The target is the tRNA(fMet)-specific endonuclease VapC.

Target sequence: MIYVLDTHVLIWYFIGSKRLKRKLREKIEEVRNAGGRLLVPTIVLAEALAIAEKGKVKFDFQDMYQLIKNESEFEIISFSPEILEEVLHTQIPEIHDRIIVATAKFYKAWILTKDKIIRESGEVEKL

Starting nanobody, numbered sequentially along the chain: QVQLQESGGGLVQAGGSLRLSCAASGTILKIKASGWYRQAPGKERELVAGINVYGIRAYADSVKGRFTISRDNAKNTVYLQMNSLKPEDTAVYYCAVSTGSPPIYEPSEDYWGQGTQVTVSS

Computed backbone of the complex, before any changes:
Amino acid sequence: MIYVLDTHVLIWYFIGSKRLKRKLREKIEEVRNAGGRLLVPTIVLAEALAIAEKGKVKFDFQDMYQLIKNESEFEIISFSPEILEEVLHTQIPEIHDRIIVATAKFYKAWILTKDKIIRESGEVEKL
Amino acid sequence: QVQLQESGGGLVQAGGSLRLSCAASGTILKIKASGWYRQAPGKERELVAGINVYGIRAYADSVKGRFTISRDNAKNTVYLQMNSLKPEDTAVYYCAVSTGSPPIYEPSEDYWGQGTQVTVSS
């Protein structure tokens, strides 16, 4: 099973935030324990960096980034021309979310998100 | 059944340094986050620095750049290096650990040390 993490799910998981629903946390743990694949789009990392720099959520971005780079169940996925082709056929209003959803479509992955627009779009399998 | 042993507190002049240590024993495999909290007289206990099982750290704004949290997994010990100390850093410092989801912003830890006094004179 292949799963894409959206930005807030990624951050909330790693900082232990109670804002991450138990169901999503348990799924991430299940995937990690089973040797599954957790995809982290580079746009997600860019957004996480911006959030860390603004200081509203306290965490060290470099710590999180190094952990993601060094753990085999996490895969960093570049925003490629092939994914951009998928963006053209993805109907999500906000461009960053659109890229995240298109990445999930390209990899035939489920998306781990709480975003209602993404969940109600019908564009991708969700949890 | 986690037991925490703190050390390294004391009296230091402003601009000086101290290193606090917190050794954990017991059912340590359950620990998901460790941290240092402080409480000055008449104030609420506040998070100073935390580190979770993944190694991700967080700092209070007032100590960022001056304090460093680190962990030695082989010794089950968490350290707080405190540099450039100010009189405002005077407080009782507590080591604490969480065995649930690792909170970074809330003092809802499951086990607490006895506290060690840090006093910074001007």

All structures and binding effects described here are computed estimates, which only experiments could confirm.

The first step, Ala58→Asn + Pro103→Leu, gives a predicted loss. In the parent (the best design so far), Ala58 of CDR2 rests against the target's Lys58, while Pro103 of CDR3 only grazes the target's Ile15 and Gly16. The variant cannot be placed reliably on the target, and neither replacement can be blamed individually. The starting design remains the parent.

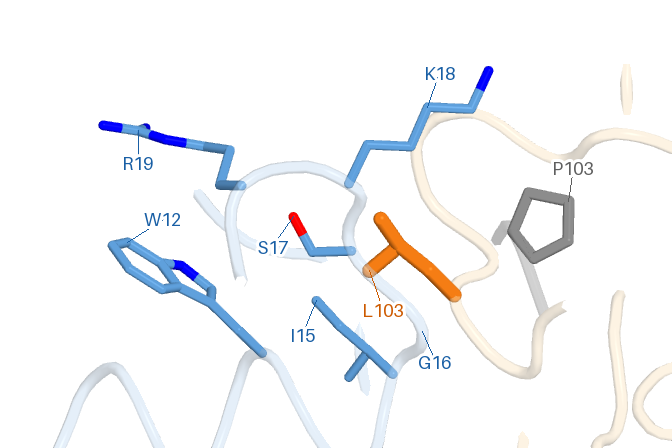
Binder Pro103→Leu, overlaid on the parent's pose near target Ile15 and Gly16, with the old side chain gray, the new one orange and target residues blue. These views use one predicted model apiece and draw its polar contacts as dashes; some don't hold up in repeat predictions, and the text doesn't count them.

Asn52→Ile makes a poorer predicted binder. This CDR2 asparagine hydrogen-bonds to the backbone of the target's Phe14. Isoleucine is similar in size but has no polar side-chain group, so it probably leaves that backbone without a partner. The binding geometry becomes uncertain, and Asn52 stays.

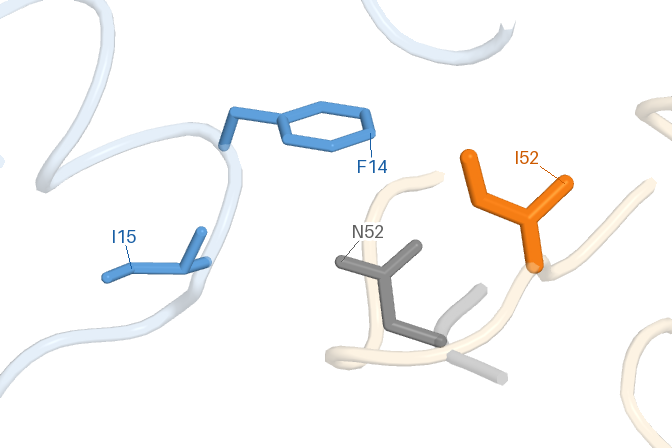
Binder Asn52→Ile beside target Phe14 and Ile15.

With Asn52→Arg, predicted affinity is also lower. Arginine can donate hydrogen bonds, but it is charged and much longer, and the model finds no dependable way to seat the variant. Reaching the target's Phe14 backbone seems to require the right length as well as polarity. The parent is unchanged.

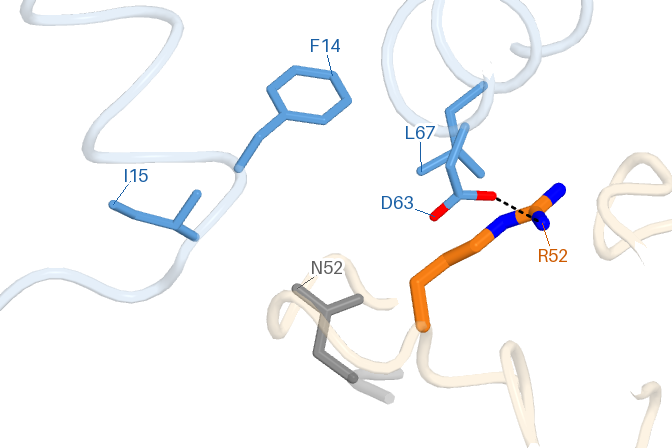
Binder Asn52→Arg among target Phe14, Ile15, Asp63 and Leu67.

Arg57→Lys is inferior by the score. Arg57, in CDR2, forms a salt bridge with the target's Asp63, and its backbone hydrogen-bonds to both Asp63 and the backbone of the target's Asp60. Lysine keeps the charge, yet its complex is poorly defined. The flat guanidinium group of arginine may engage the carboxylate better than a single amine can, and it is retained.

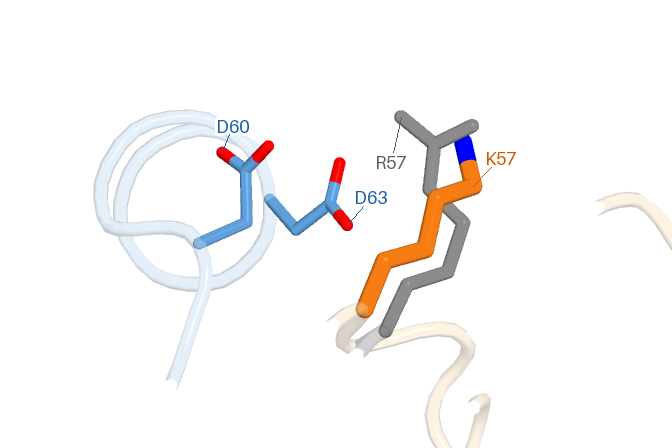
Binder Arg57→Lys facing target Asp60 and Asp63.

Under Ala58→Asp + Ser101→Ile + Pro102→Asn + Tyr105→Asp, the modelled interaction gets weaker. Besides Ala58, this step alters a stretch of CDR3: Ser101 and Pro102 brush the target's Gly16, and Tyr105 lies against the target's Ile15. An aspartate might be expected to suit the target's Lys58, but no trustworthy complex emerges to show such pairing. The individual effects are unresolved, and the set is discarded.

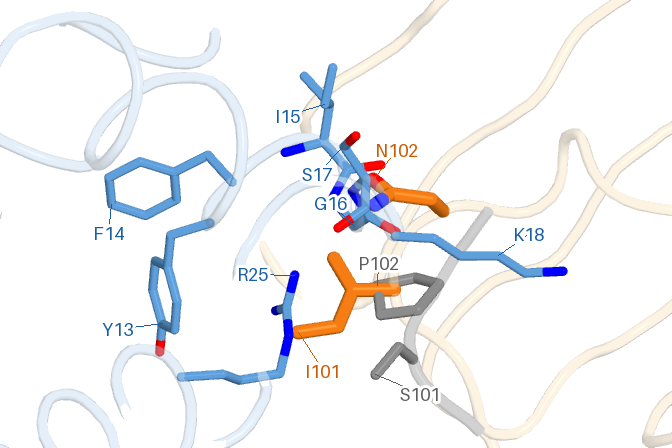
Binder Ser101→Ile + Pro102→Asn, overlaid on the parent's pose near target Ile15, Gly16 and Arg25.

Asn52→Ile + Tyr54→Leu + Tyr59→Phe + Tyr105→Ala brings a predicted loss. Tyr54 of CDR2 hydrogen-bonds to the target's Tyr13 and Glu29 and nestles against its Tyr13, Phe14 and Leu67. Leucine lacks both the hydroxyl and the ring. The binder's Tyr59 only skims the target's Lys58, and alanine would shorten the reach from position 105 to the target's Ile15. The variant's placement is unreliable, but Asn52→Ile was unfavorable alone, so little can be inferred about the others. None is kept.

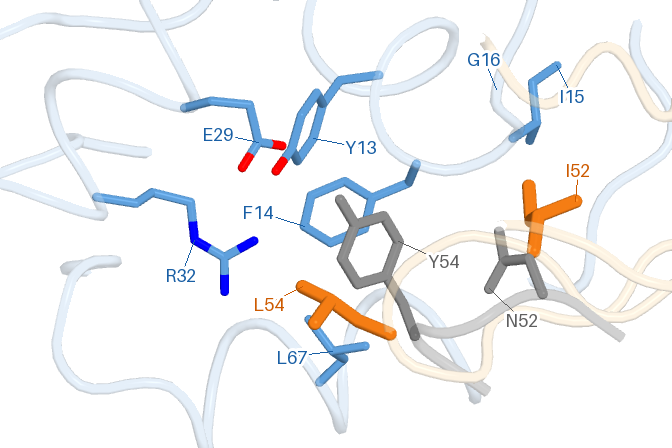
Binder Tyr54→Leu + Asn52→Ile near target Tyr13, Phe14, Glu29 and Leu67.

The combination Asn52→Ile + Tyr54→Val + Gly55→Arg + Ala58→Gln is a poorer predicted binder. It removes the hydrogen-bonding groups at binder positions 52 and 54 and adds bulk at 55 and 58. Gly55 sits at the fringe of the target's Asp63, where arginine could in principle form a salt bridge, but the model settles on no clear arrangement. Asn52→Ile again confounds the comparison, and the parent stands.

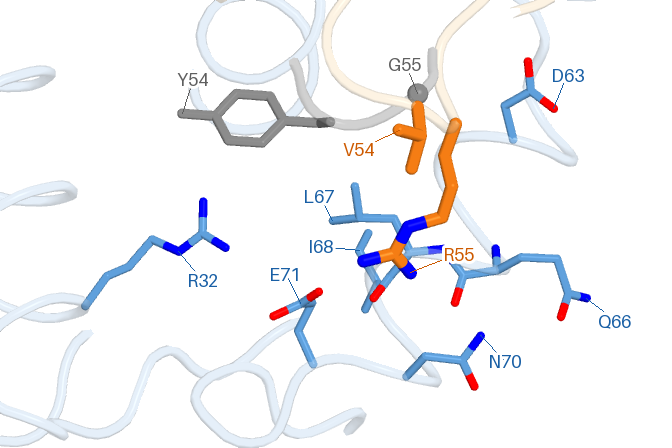
Binder Tyr54→Val + Gly55→Arg, overlaid on the parent's pose near target Arg32, Asp63 and Leu67.

Pro103→Ser yields a predicted gain. Serine, like proline, makes only glancing contact with the target's Ile15 and Gly16, and the differences appear next door. The binder's Ile104 gains a backbone-to-backbone hydrogen bond with Ile15, and its Tyr105 gains a hydrogen bond to the backbone of the target's Phe59, although Ala58 loses contact with the target's Lys58. Exchanging the rigid proline for a small, flexible residue plausibly lets CDR3 settle against the target. This variant becomes the parent.

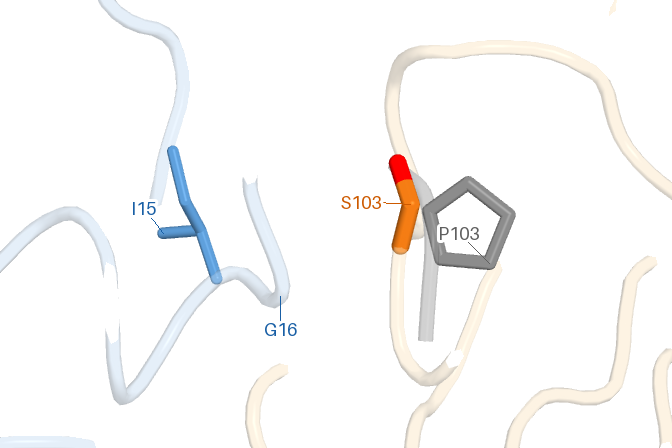
Binder Pro103→Ser next to target Ile15 and Gly16.

After Ile56→Leu + Ser103→Lys, predicted affinity is much lower. Ile56 of CDR2 fits against the target's Phe14, Asp63 and Met64, a largely nonpolar patch. Leucine branches at a different carbon and may fit it less well, while lysine puts a long, charged chain near the target's Ile15 and Gly16. With no credible model of the complex, either could be responsible, and both are dropped.

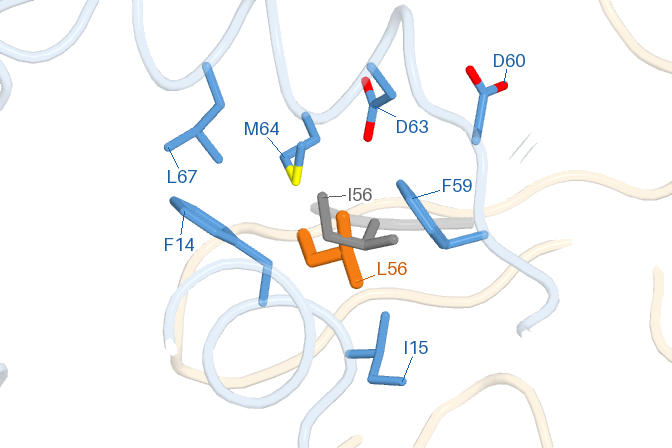
Binder Ile56→Leu among target Phe14, Asp63 and Met64.

Asn52→Asp causes a large predicted loss. Aspartate has nearly the shape of asparagine, but it carries a negative charge and lacks the amide NH₂. The binding mode is no longer well defined. Together with isoleucine and arginine, this suggests that the target's Phe14 backbone needs a short, neutral hydrogen-bond donor. Asn52 is kept.

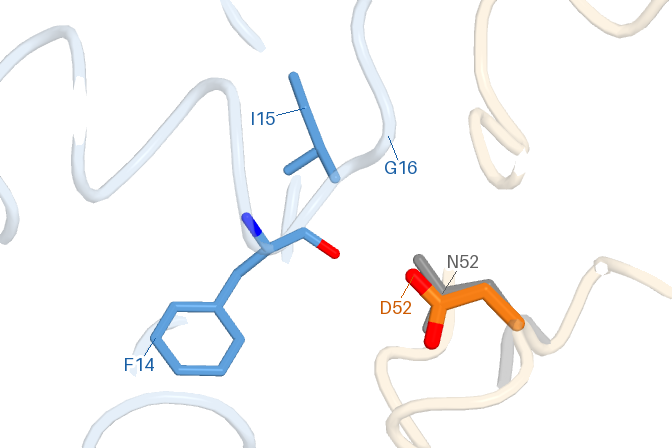
Binder Asn52→Asp, overlaid on the parent's pose near target Phe14, Ile15 and Gly16.

Tyr105→Ser is superior by the score. In the parent, the tyrosine leans on the target's Ile15 and Lys58 and hydrogen-bonds to the backbone of its Lys58 and Phe59. Serine makes no lasting contact here, and the binder's Glu106 also stops resting on the target's Lys18. The contacts therefore do not explain the result, though it shows that the ring is dispensable in the model. Ser105 is carried forward.

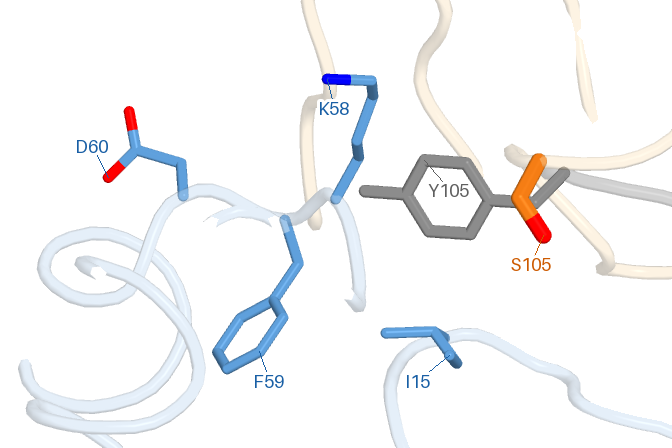
Binder Tyr105→Ser near target Ile15, Lys58 and Phe59.

With Arg57→Phe, the modelled interaction gets far weaker. Phenylalanine cannot form the salt bridge to the target's Asp63, and it brings a nonpolar ring to an acidic surface. Its backbone could in principle still bond to the target's Asp60 and Asp63, but the variant has no convincing position on the target. Arg57 remains.

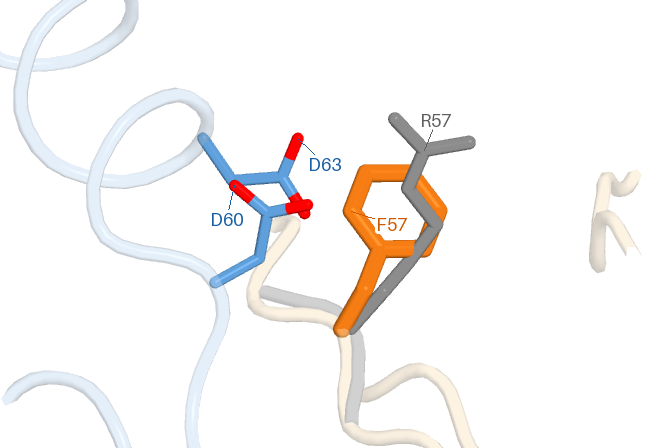
Binder Arg57→Phe, overlaid on the parent's pose beside target Asp60 and Asp63.

Asn52→Ile, now made in the parent carrying Ser103 and Ser105, is far inferior by the score. Once more the side chain cannot hydrogen-bond to the target's Phe14 backbone, and the complex is uncertain. The altered CDR3 apparently does not compensate, so the replacement is rejected.

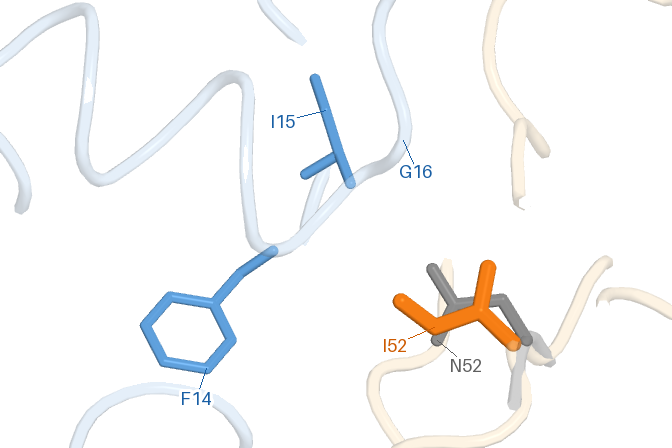
Binder Asn52→Ile near target Phe14, Ile15 and Gly16.

Ile104→Phe produces a much poorer predicted binder. Ile104 holds the target's Ile15 in two ways, through side-chain contact and a hydrogen bond between their backbones. Phenylalanine is also hydrophobic, but the variant cannot be positioned with any assurance. The larger ring may prevent the close approach that the backbone bond needs. The parent keeps Ile104.

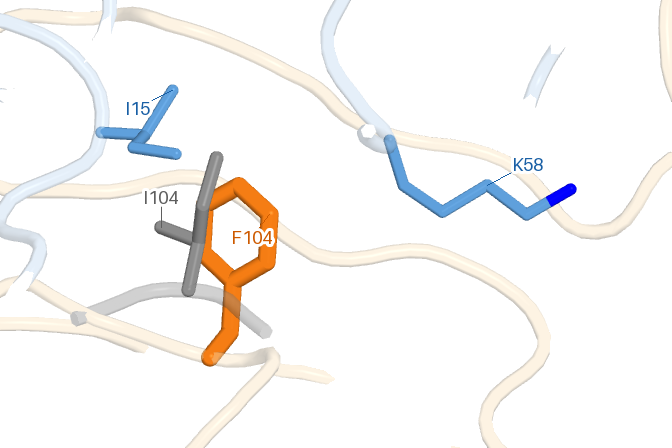
Binder Ile104→Phe near target Ile15 and Lys58.

For Val53→Ile + Tyr59→His + Ser101→Thr + Pro102→Asn, predicted affinity is higher. In CDR2, position 53 has no persistent target contact before or after, and His59 skims the target's Lys58 as tyrosine did. In CDR3, Thr101 now just reaches the target's Gly16, while Asn102 trades proline's firmer contact with Gly16 for light ones with the target's Tyr13, Ile15 and Gly16. The binder's Tyr54, whose partners vary between models, gains a hydrogen bond to the target's Tyr13 and loses one to its Arg25. A small adjustment of the loops may be responsible, but no single replacement can be credited. All four pass into the new parent.

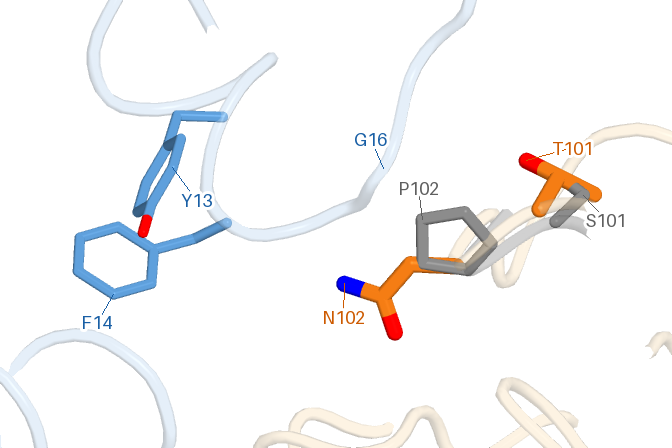
Binder Pro102→Asn + Ser101→Thr near target Tyr13, Phe14 and Gly16.

Leu29→Ser + Ala33→Ser gives a predicted gain. Both positions lie in the binder's CDR1, and neither is in steady contact with the target before or after. An indirect effect on loop shape is possible, but the contacts offer no explanation. Both serines are adopted.

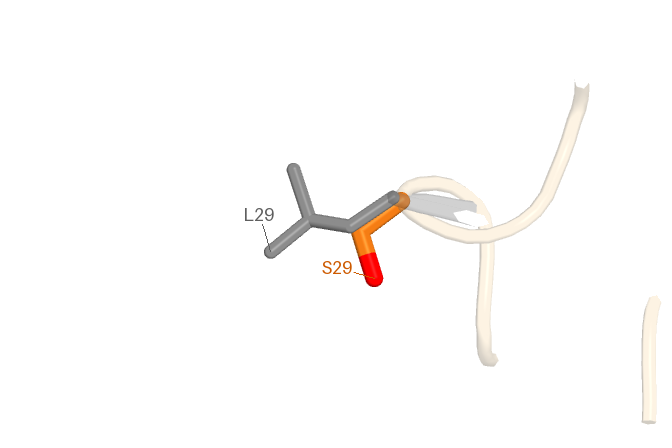
Binder Leu29→Ser, with no target residue close enough to be drawn.

Arg57→Ser lowers predicted affinity. In this parent, the arginine forms salt bridges with both Asp60 and Asp63 of the target. Serine preserves the backbone hydrogen bonds to these residues and adds a side-chain hydrogen bond to Asp63, but the salt bridges disappear. A neutral hydroxyl seems only a partial substitute. Since lysine and phenylalanine also fell short, both the charge and the shape of arginine probably matter, and it stays.

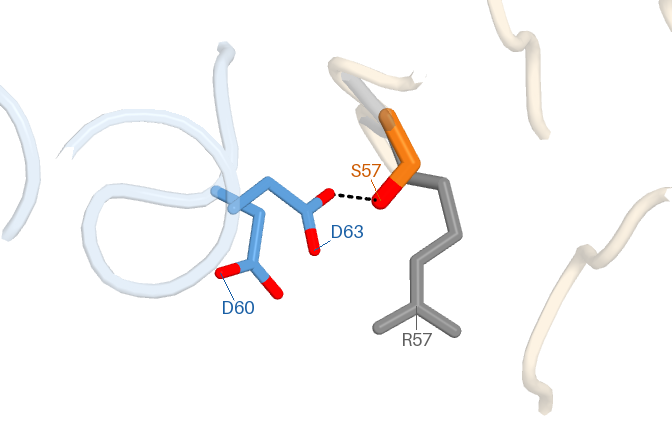
Binder Arg57→Ser facing target Asp60 and Asp63.

Gly55→Arg + Arg57→Phe + Ser103→Asn + Ile104→Leu leads to a large predicted loss. The step removes the salt bridges to the target's Asp60 and Asp63, introduces an arginine at the edge of Asp63, and reshapes the CDR3 segment beside the target's Ile15. No reliable complex results. Arg57→Phe was very unfavorable alone and could account for the outcome, so the other replacements cannot be judged separately. The parent is retained.

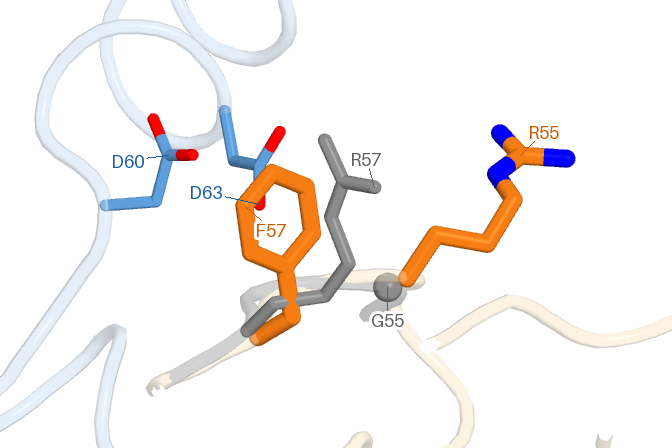
Binder Arg57→Phe + Gly55→Arg, overlaid on the parent's pose beside target Asp60 and Asp63.

The best design overall carries Leu29→Ser + Ala33→Ser + Val53→Ile + Tyr59→His + Ser101→Thr + Pro102→Asn + Pro103→Ser + Tyr105→Ser. It is a far better predicted binder than the starting nanobody, although its interface is modelled with only moderate confidence.

Final sequence: QVQLQESGGGLVQAGGSLRLSCAASGTISKIKSSGWYRQAPGKERELVAGINIYGIRAHADSVKGRFTISRDNAKNTVYLQMNSLKPEDTAVYYCAVSTGTNSISEPSEDYWGQGTQVTVSS

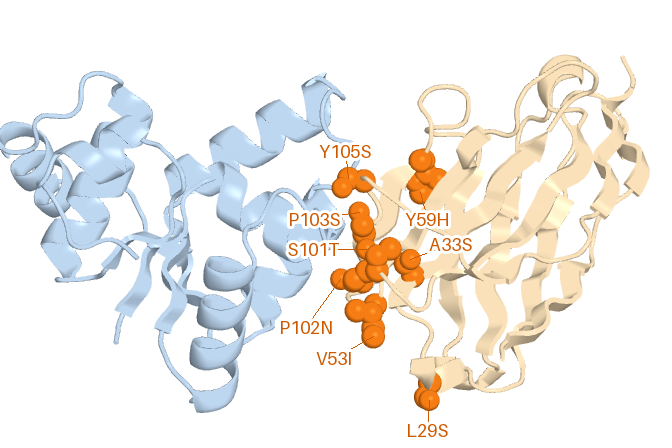
The whole final complex, with the target pale blue, the binder pale orange and the side chains that differ from the start shown as orange spheres.

Against this target, the predictions favor a preserved CDR2 core. Binder position 52 calls for asparagine, a short, neutral donor to the target's Phe14 backbone. Position 57 calls for arginine, which engages the target's Asp60 and Asp63 through both side chain and backbone. Tyr54 supplies a ring for the target's Tyr13 and Phe14 and a hydroxyl for its Tyr13 and Glu29, while Ile56 covers the target's Phe14 and Met64. The binder's Ala58 and framework Asp61 meet the target's Lys58 by close contact and a salt bridge, respectively. The case for Tyr54, Ile56 and Ala58 is less direct, because they were changed only in combinations, and Asp61 was never varied.

In CDR3, the predictions favor isoleucine at 104, lying backbone to backbone with the target's Ile15, flanked by small serines at 103 and 105. In the final model, Ser105 also touches Ile15, and the binder's Glu106 hydrogen-bonds to the target's Ser17 and the backbone of its Lys18. The replacements to avoid are nonpolar or charged residues at 52, an aromatic ring at 104, and substitutes for Arg57, even lysine. The predicted gains come from the edges of the interface and beyond, with the central CDR2 side chains left in place.